# Designing an antibody Fv against a lipoyl-binding domain

The target was a lipoyl-binding domain-containing protein from Candidatus Acetothermia bacterium, or possibly one domain of it.

Target sequence: MSEENDKYLHLPDLGEVDEVTIVEWLKGEGESFAVGDDLVEVETEKTTFIVDAPAAGRIERILRRAGEKACTGDRLAELTSQL

The site combined strands with neighbouring loops and mixed hydrophobic side chains with acidic ones. The binder was an antibody Fv, numbered here sequentially along each chain.

Starting design: VH: EVQLQESGPSLVKPSQTLSLTCSVTGDSVSRHGWSWIRKFPGNKLEYMGYIFISGSTDYHPSLKSRISITRDTSKNQYYLQLNSVTTEDTATYYCARALQAYWGQGTSVTVSS VL: DIVLTQSPATLSVTPGDSVSLSCRASQSISFFLHWYQQKSHESPRLLIKYASSLVSGIPSRFSGSGSGTDFTLSINSVETEDFGMYFCQQALDLPVTFGGGTKLEIK

This is the structural model for those sequences.
């Protein structure tokens, strides 16, 4: 996330969890976020997690919406390439 | 209500390892990212490091060679380990949720012979 | 590291005065600037996020402005409970960094 693609927010590796369901976006399209901000709540079979921002950015477009599934490494949102 | 409480020794000798615990209530350690921040004598604040929800960590470059942040979801705690301390590590240490919200009360640590 | 310079270092005022505290960044941080208050023997308290967004529960006499490199925290009609330290924090890049603080004290 912090290394490569400034264009996308990816689902991070959550350990032994491979698939999640998107519960709720805490930032919307066009909204900016600071490093460490809560971005999206996801759930597994046992619990929920809040995906946090690895860097500052702005959401250009949400690619996985509430109720949709995602696997580790999937693109969750497109980010604005320039702040 | 989310509450964070730092605990650990108040006095550590130079060259030893400082180990601190942040105990979290009202939220799960596994649901968020968590930071350690310290305030030096003279009121200077320093970000030390952050543990992301994935378990990955970021550390301040000046501390990277001697700092470790870990967590234990079963105890709902996360930890700071700072190796090879010197008197310059004397500070009040805070845990915080994310980088700006829900700070603990702080714990004062003196590094002295 | 992005350096934040706060001025003045100390500001002595009488309750009821209106004041402005400055924070200047060594490079543009857009609006990714937060303001904290810290009173003696307390933990930092977030006042303003994103340069100008007042945190829920913070009195409306506090306001923030600025973007890029120059930021201001304003307190309209200082109350006795407002005395203490004020810090700015940049939240654009890791490591996040803090300003050196401004002490607001009673005249």
């Amino acid at each position: 996330m912090s290394e490569e693609n400034d264009k996308y927010l990816h689902l991070p590796d959550l350990g032994e969890v491979d698939e999640v369901t998107i519960v709720e976006w805490l930032k919307g399209e066009g909204e900016s976020f600071a490093v460490g901000d809560d971005l999206v709540e996801v759930e597994t079979e046992k619990t929920t997690f809040i995906v946090d921002a690895p860097a500052a950015g702005r959401i250009e477009r949400i690619l996985r919406r509430a109720g949709e599934k995602a696997c580790t490494g999937d693109r969750l949102a497109e980010l604005t390439s320039q702040l | 209500e989310v509450q964070l409480q730092e605990s650990g020794p108040s006095l550590v000798k130079p060259s030893q390892t400082l180990s601190l615990t942040c105990s979290v209530t009202g939220d799960s350690v596994s649901r968020h990212g968590w930071s350690w921040i310290r305030k030096f004598p003279g009121n200077k604040l320093e970000y030390m490091g952050y543990i992301f929800i994935s378990g990955s960590t970021d550390y301040h470059p000046s501390l990277k060679s001697r700092i470790s942040i870990t967590r234990d979801t079963s105890k709902n705690q996360y930890y700071l380990q700072l190796n090879s301390v010197t008197t310059e590590d004397t500070a009040t240490y805070y845990c915080a949720r994310a980088l700006q919200a829900y700070w603990g009360q702080g714990t004062s640590v003196t590094v002295s012979s | 590291d992005i350096v934040l310079t706060q001025s003045p270092a100390t500001l002595s005022v009488t309750p009821g005065d209106s004041v402005s505290l400055s924070c200047r960044a060594s490079q543009s941080i857009s609006f990714f600037l937060h303001w904290y208050q810290q009173k003696s023997h307390e933990s930092p308290r977030l006042l303003i996020k994103y340069a100008s967004s007042l945190v829920s529960g913070i009195p409306s006499r506090f306001s923030g402005s600025g973007s890029g490199t120059d930021f201001t925290l304003s307190i309209n009609s200082v109350e006795t409970e407002d005395f203490g330290m004020y810090f700015c924090q940049q939240a654009l890049d890791l490591p996040v960094t803090f300003g050196g603080g401004t002490k607001l004290e009673i005249k």

The effect of each edit was inferred from computed models, and neither structures nor outcomes were measured.

In the starting model, heavy-chain CDR-H1 and CDR-H2 lay along the target stretch from T48 to P54. CDR-H3 and light-chain CDR-L3 converged on target V35, while CDR-L1 and CDR-L2 covered the surface around target S32 and F33. Each design was made from the best design so far and compared with it.

## CDR-H3 and the light chain around target V35

The first design examined heavy-chain A98I, in CDR-H3, and predicted binding was diminished by it. The alanine had only grazed target G36, and the isoleucine variant could not be placed reliably on the target. A branched side chain may have been too bulky so close to the backbone of the target loop.

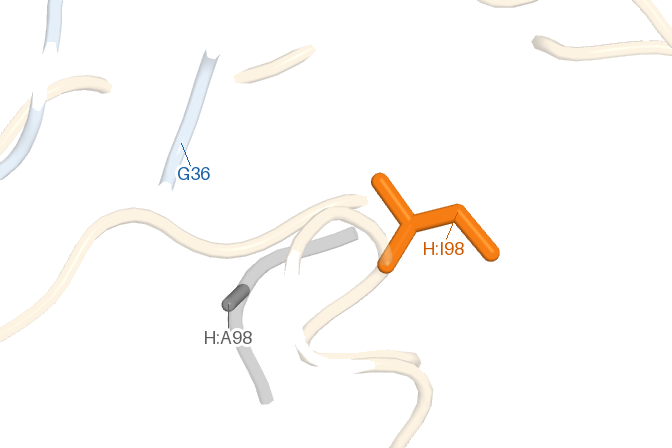
Heavy-chain A98I beside target G36, overlaid on the earlier pose, with the old side chain gray, the new one orange and the target blue. These views use one predicted model apiece and draw its polar contacts as dashes; the text follows the consensus of the predictions, so the two can differ.

The light-chain A91L/L94E variant was expected to bind far less tightly than the starting design. Both CDR-L3 residues had held target V35, light-chain A91 through a hydrogen bond between backbones and light-chain L94 through nonpolar contact. The variant's pose was uncertain. Crowding the backbone bond or setting a charge against the valine could each have done harm, but the two edits were not separated.

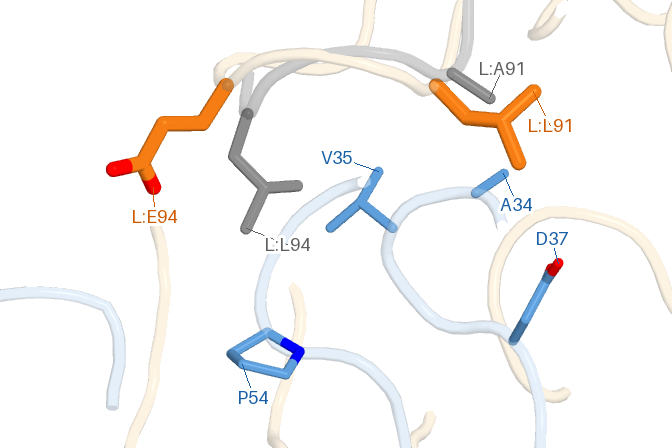
Light-chain A91L/L94E overlaid on the earlier pose, with target A34, V35, D37 and P54.

Introduced into CDR-L3, light-chain V96G gave a predicted affinity that was severely compromised. The valine had made only marginal contact with target V35, too little to explain the loss, and the variant had no dependable pose. Glycine may have loosened the loop or left a gap between the antibody chains.

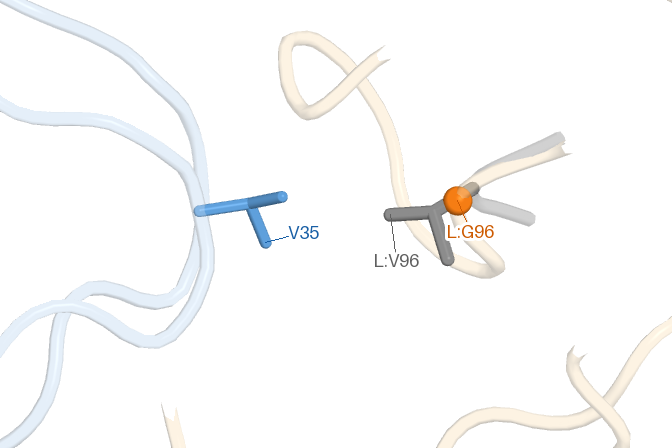
Light-chain V96G overlaid on the earlier pose, near target V35.

Against the starting design, light-chain F32Y/A91F was predicted to leave the Fv a much poorer binder. Light-chain F32, in CDR-L1, had rested against target S32, F33, A34, A56 and L83, and light-chain A91 had supplied the backbone bond to target V35. No clear binding geometry emerged afterwards. The added hydroxyl, the added ring or both may have overfilled a close-fitting region.

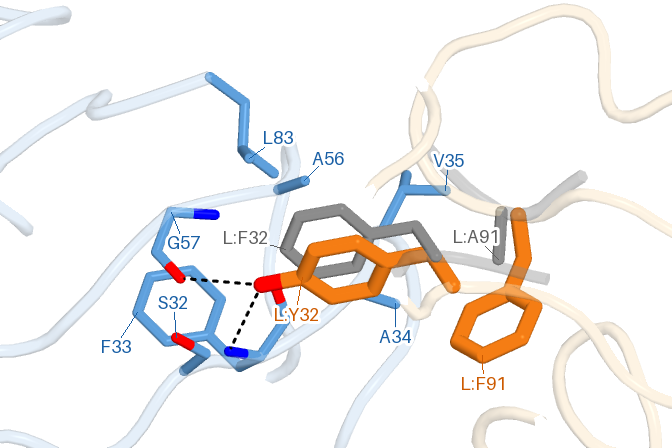
Light-chain F32Y/A91F with target S32 to V35, A56, G57 and L83.

The next design carried light-chain L92F, in CDR-L3, which greatly diminished modelled binding. The leucine had brushed target V35, A56 and L83, and the variant's placement was too uncertain to interpret. A rigid ring perhaps fitted this space less well than leucine. The starting design remained the best design so far.

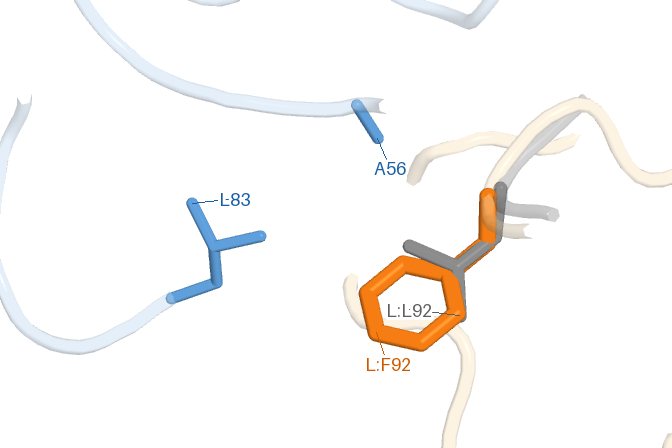
Light-chain L92F near target A56 and L83.

## The heavy-chain loops and CDR-L1

The heavy-chain S56I/A98S variant was expected to bind more tightly than the starting design, and both edits were carried forward. Heavy-chain position 56, in CDR-H2, had no persistent target contact before or after. Heavy-chain S98 skimmed target G36 much as the alanine had. The contacts therefore did not explain the gain, and neither edit could be credited alone.

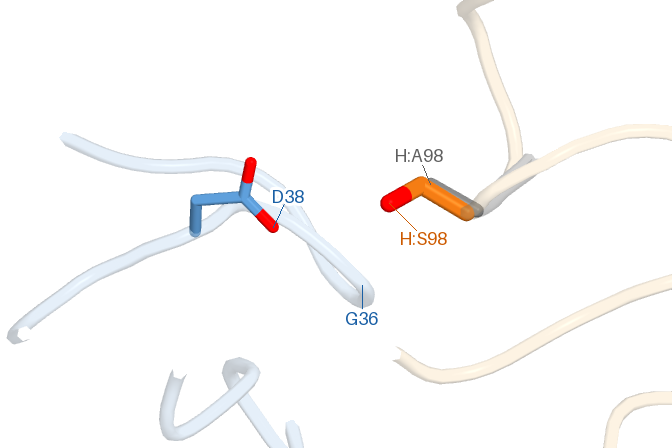
Heavy-chain A98S with target G36 and D38.

Introduced into CDR-H1, heavy-chain S30D compromised the computed affinity and was dropped. Serine and aspartate both lay at the fringe of target F49, so no changed contact accounted for the result. A negative charge may have been unwelcome beside an aromatic ring on an already acidic target.

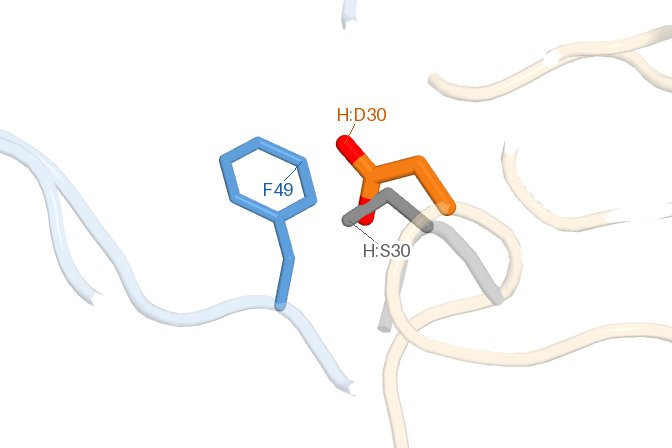
Heavy-chain S30D beside target F49.

Against the best design so far, light-chain F32H was predicted to make a far poorer binder. The phenylalanine had covered target F33, A34, A56 and L83, whereas the histidine variant did not settle into a trustworthy pose. Histidine is smaller and more polar, so this single edit suggested that the patch favored a fully hydrophobic ring.

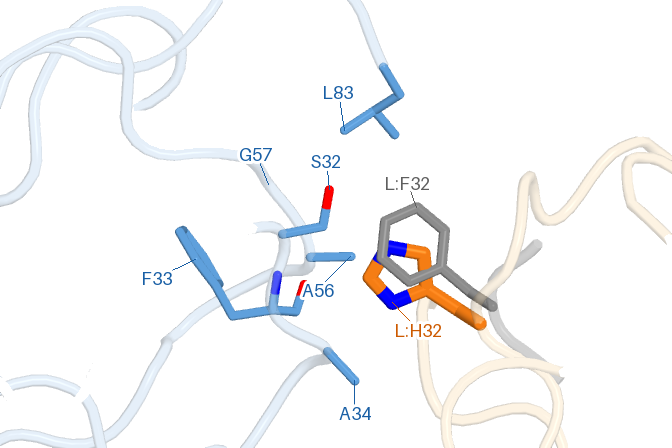
Light-chain F32H overlaid on the earlier pose, with target S32, F33, A34, A56, G57 and L83.

Heavy-chain S98R was examined next, and predicted binding fell sharply. The serine had sat just within reach of target G36, and with arginine the complex could not be modelled reliably. Together with the earlier isoleucine, this pointed to a CDR-H3 position with room only for a small residue.

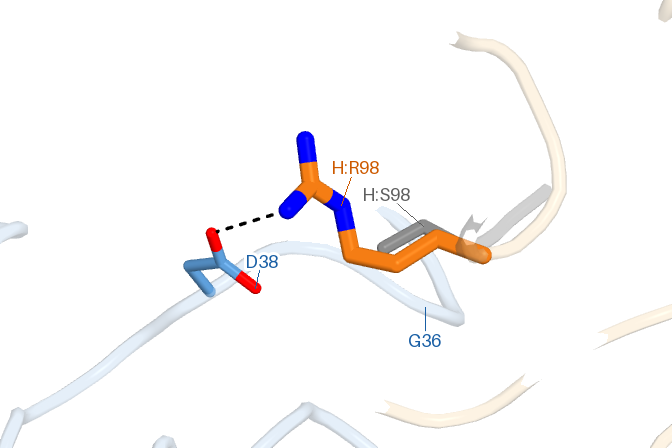
Heavy-chain S98R with target G36 and D38.

## The strand around target D52, and CDR-L3

The heavy-chain I53V variant was expected to bind far more tightly than the best design so far, and it took that design's place. In CDR-H2, the isoleucine had pressed against target L14, F49 and D52. Valine kept the contacts with target F49 and D52, including the hydrogen bond from its backbone to D52, and exchanged target L14 for I50. Being one carbon shorter may have let the loop sit more comfortably along the strand.

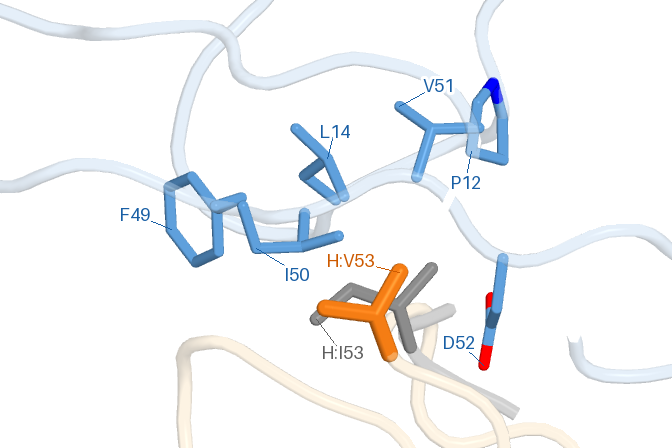
Heavy-chain I53V with target P12, L14 and F49 to D52.

Introduced at the adjacent position, heavy-chain F52R gave a much lower predicted affinity. The phenylalanine had lain against target D52 and P54, but arginine retained only the proline contact. Heavy-chain V53 also lost its hold on target D52, including the backbone hydrogen bond. New contacts arose between heavy-chain V53 and target L14, heavy-chain L99 and target G36, and light-chain F32 and target Q82, but evidently did not compensate. The ring probably helped to position CDR-H2.

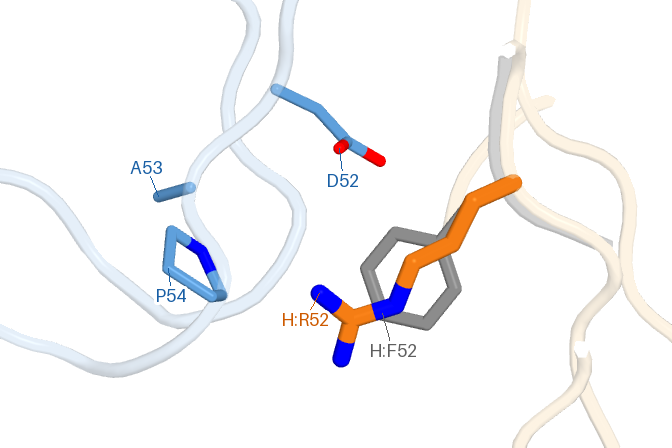
Heavy-chain F52R with target D52, A53 and P54.

Against the best design so far, light-chain V96L was predicted to leave binding about unchanged, and valine was retained. Both residues made only glancing contact with target V35. Set beside the glycine result, this suggested that the position needed some aliphatic bulk to support CDR-L3, with the exact shape mattering less.

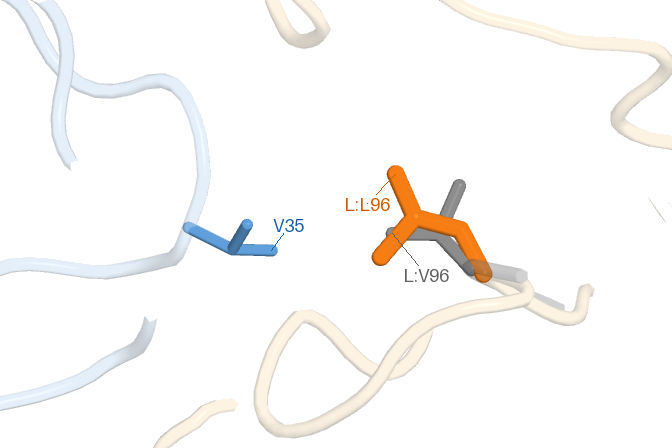
Light-chain V96L near target V35.

Heavy-chain R31K/F52R was then examined, and computed binding was greatly diminished. In CDR-H1, lysine preserved the salt bridge to target E41 and the backbone bond to target I50. It lay against target F49 and I50 but lacked the arginine's hydrogen bond to target T48.

Heavy-chain R52 this time formed a salt bridge with target D52 and still met P54. Heavy-chain L99 also reached target G36, and light-chain L92 gained a backbone bond to target A56. Yet heavy-chain V53 again lost its contact and hydrogen bond with target D52. Because heavy-chain F52R had been very costly alone, the lysine's share was unclear. The new salt bridge appeared to be no substitute for a well-seated loop.

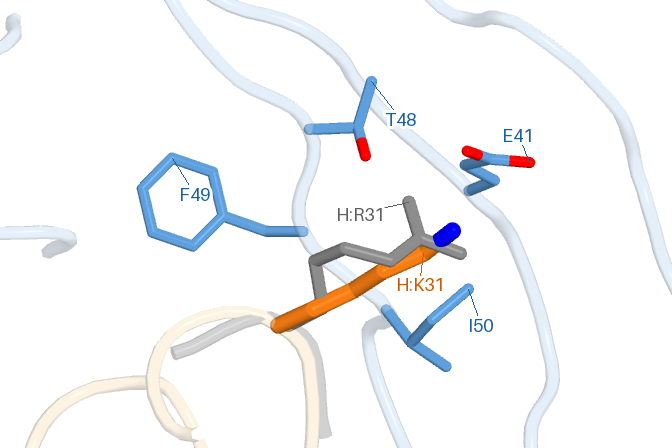
Heavy-chain R31K with target E41, T48, F49 and I50.

## The light-chain rim

The light-chain D93W variant was expected to bind much less tightly than the best design so far and was not kept. The CDR-L3 aspartate had made no lasting target contact, whereas tryptophan reached target L83. Meanwhile, light-chain Y50 lost its hydrogen bond to target K27 and gained one to the backbone of target A34. The large ring may have shifted the light chain, with contact at the target's very end offering little in return.

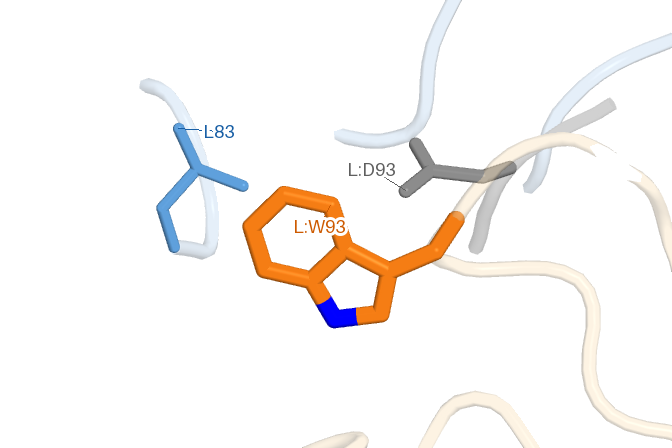
Light-chain D93W beside target L83.

Introduced into CDR-L1, light-chain F31E improved the predicted affinity and was kept. The phenylalanine had simply leaned on target S32. Glutamate made a hydrogen bond to that serine and a salt bridge with target R58, and elsewhere heavy-chain R97 gained a salt bridge with target D38. An acidic side chain probably suited this polar edge because it had a basic partner within reach.

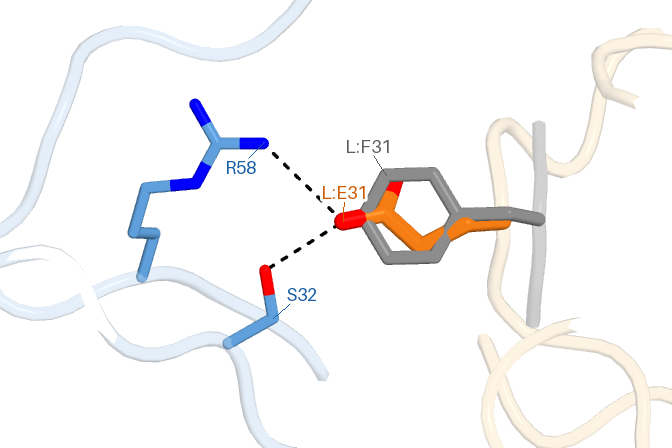
Light-chain F31E with target S32 and R58.

## The whole interface

The best design overall combined heavy-chain I53V/S56I/A98S with light-chain F31E. It was predicted to bind far better than the starting design, and its interface was modelled with confidence.

Final design: VH: EVQLQESGPSLVKPSQTLSLTCSVTGDSVSRHGWSWIRKFPGNKLEYMGYIFVSGITDYHPSLKSRISITRDTSKNQYYLQLNSVTTEDTATYYCARSLQAYWGQGTSVTVSS VL: DIVLTQSPATLSVTPGDSVSLSCRASQSISEFLHWYQQKSHESPRLLIKYASSLVSGIPSRFSGSGSGTDFTLSINSVETEDFGMYFCQQALDLPVTFGGGTKLEIK

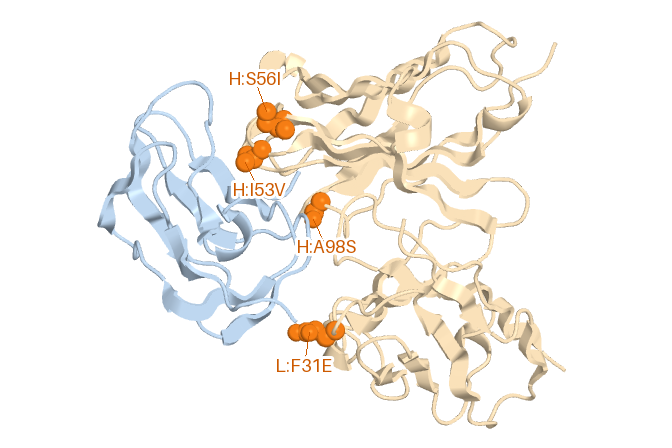
The final complex, with the target pale blue, the binder pale orange and side chains that differ from the start as orange spheres.

Along the target strand, the predictions favored an aromatic ring at heavy-chain 52 and a compact valine at heavy-chain 53, with the valine's backbone bonded to target D52. Heavy-chain R31 and Y50 supplied polar anchors to target E41 and D52, although neither was edited alone.

Around target V35, the favored design kept heavy-chain L99 and light-chain A91, L92 and L94, and either valine or leucine served at light-chain 96. Heavy-chain 98 did best when small, and its serine bonded to the backbone of target G36 in the final model. Nearby, heavy-chain Q100 and light-chain Y50 made hydrogen bonds to target D37. In CDR-L1, the predictions favored phenylalanine at light-chain 32 for the nonpolar patch and glutamate at light-chain 31 for target S32 and R58.

They disfavored arginine at heavy-chain 52, aspartate at heavy-chain 30, histidine at light-chain 32 and glycine at light-chain 96. Added bulk also fared poorly at heavy-chain 98, at light-chain 92 and 93 and, in paired edits only, at light-chain 91.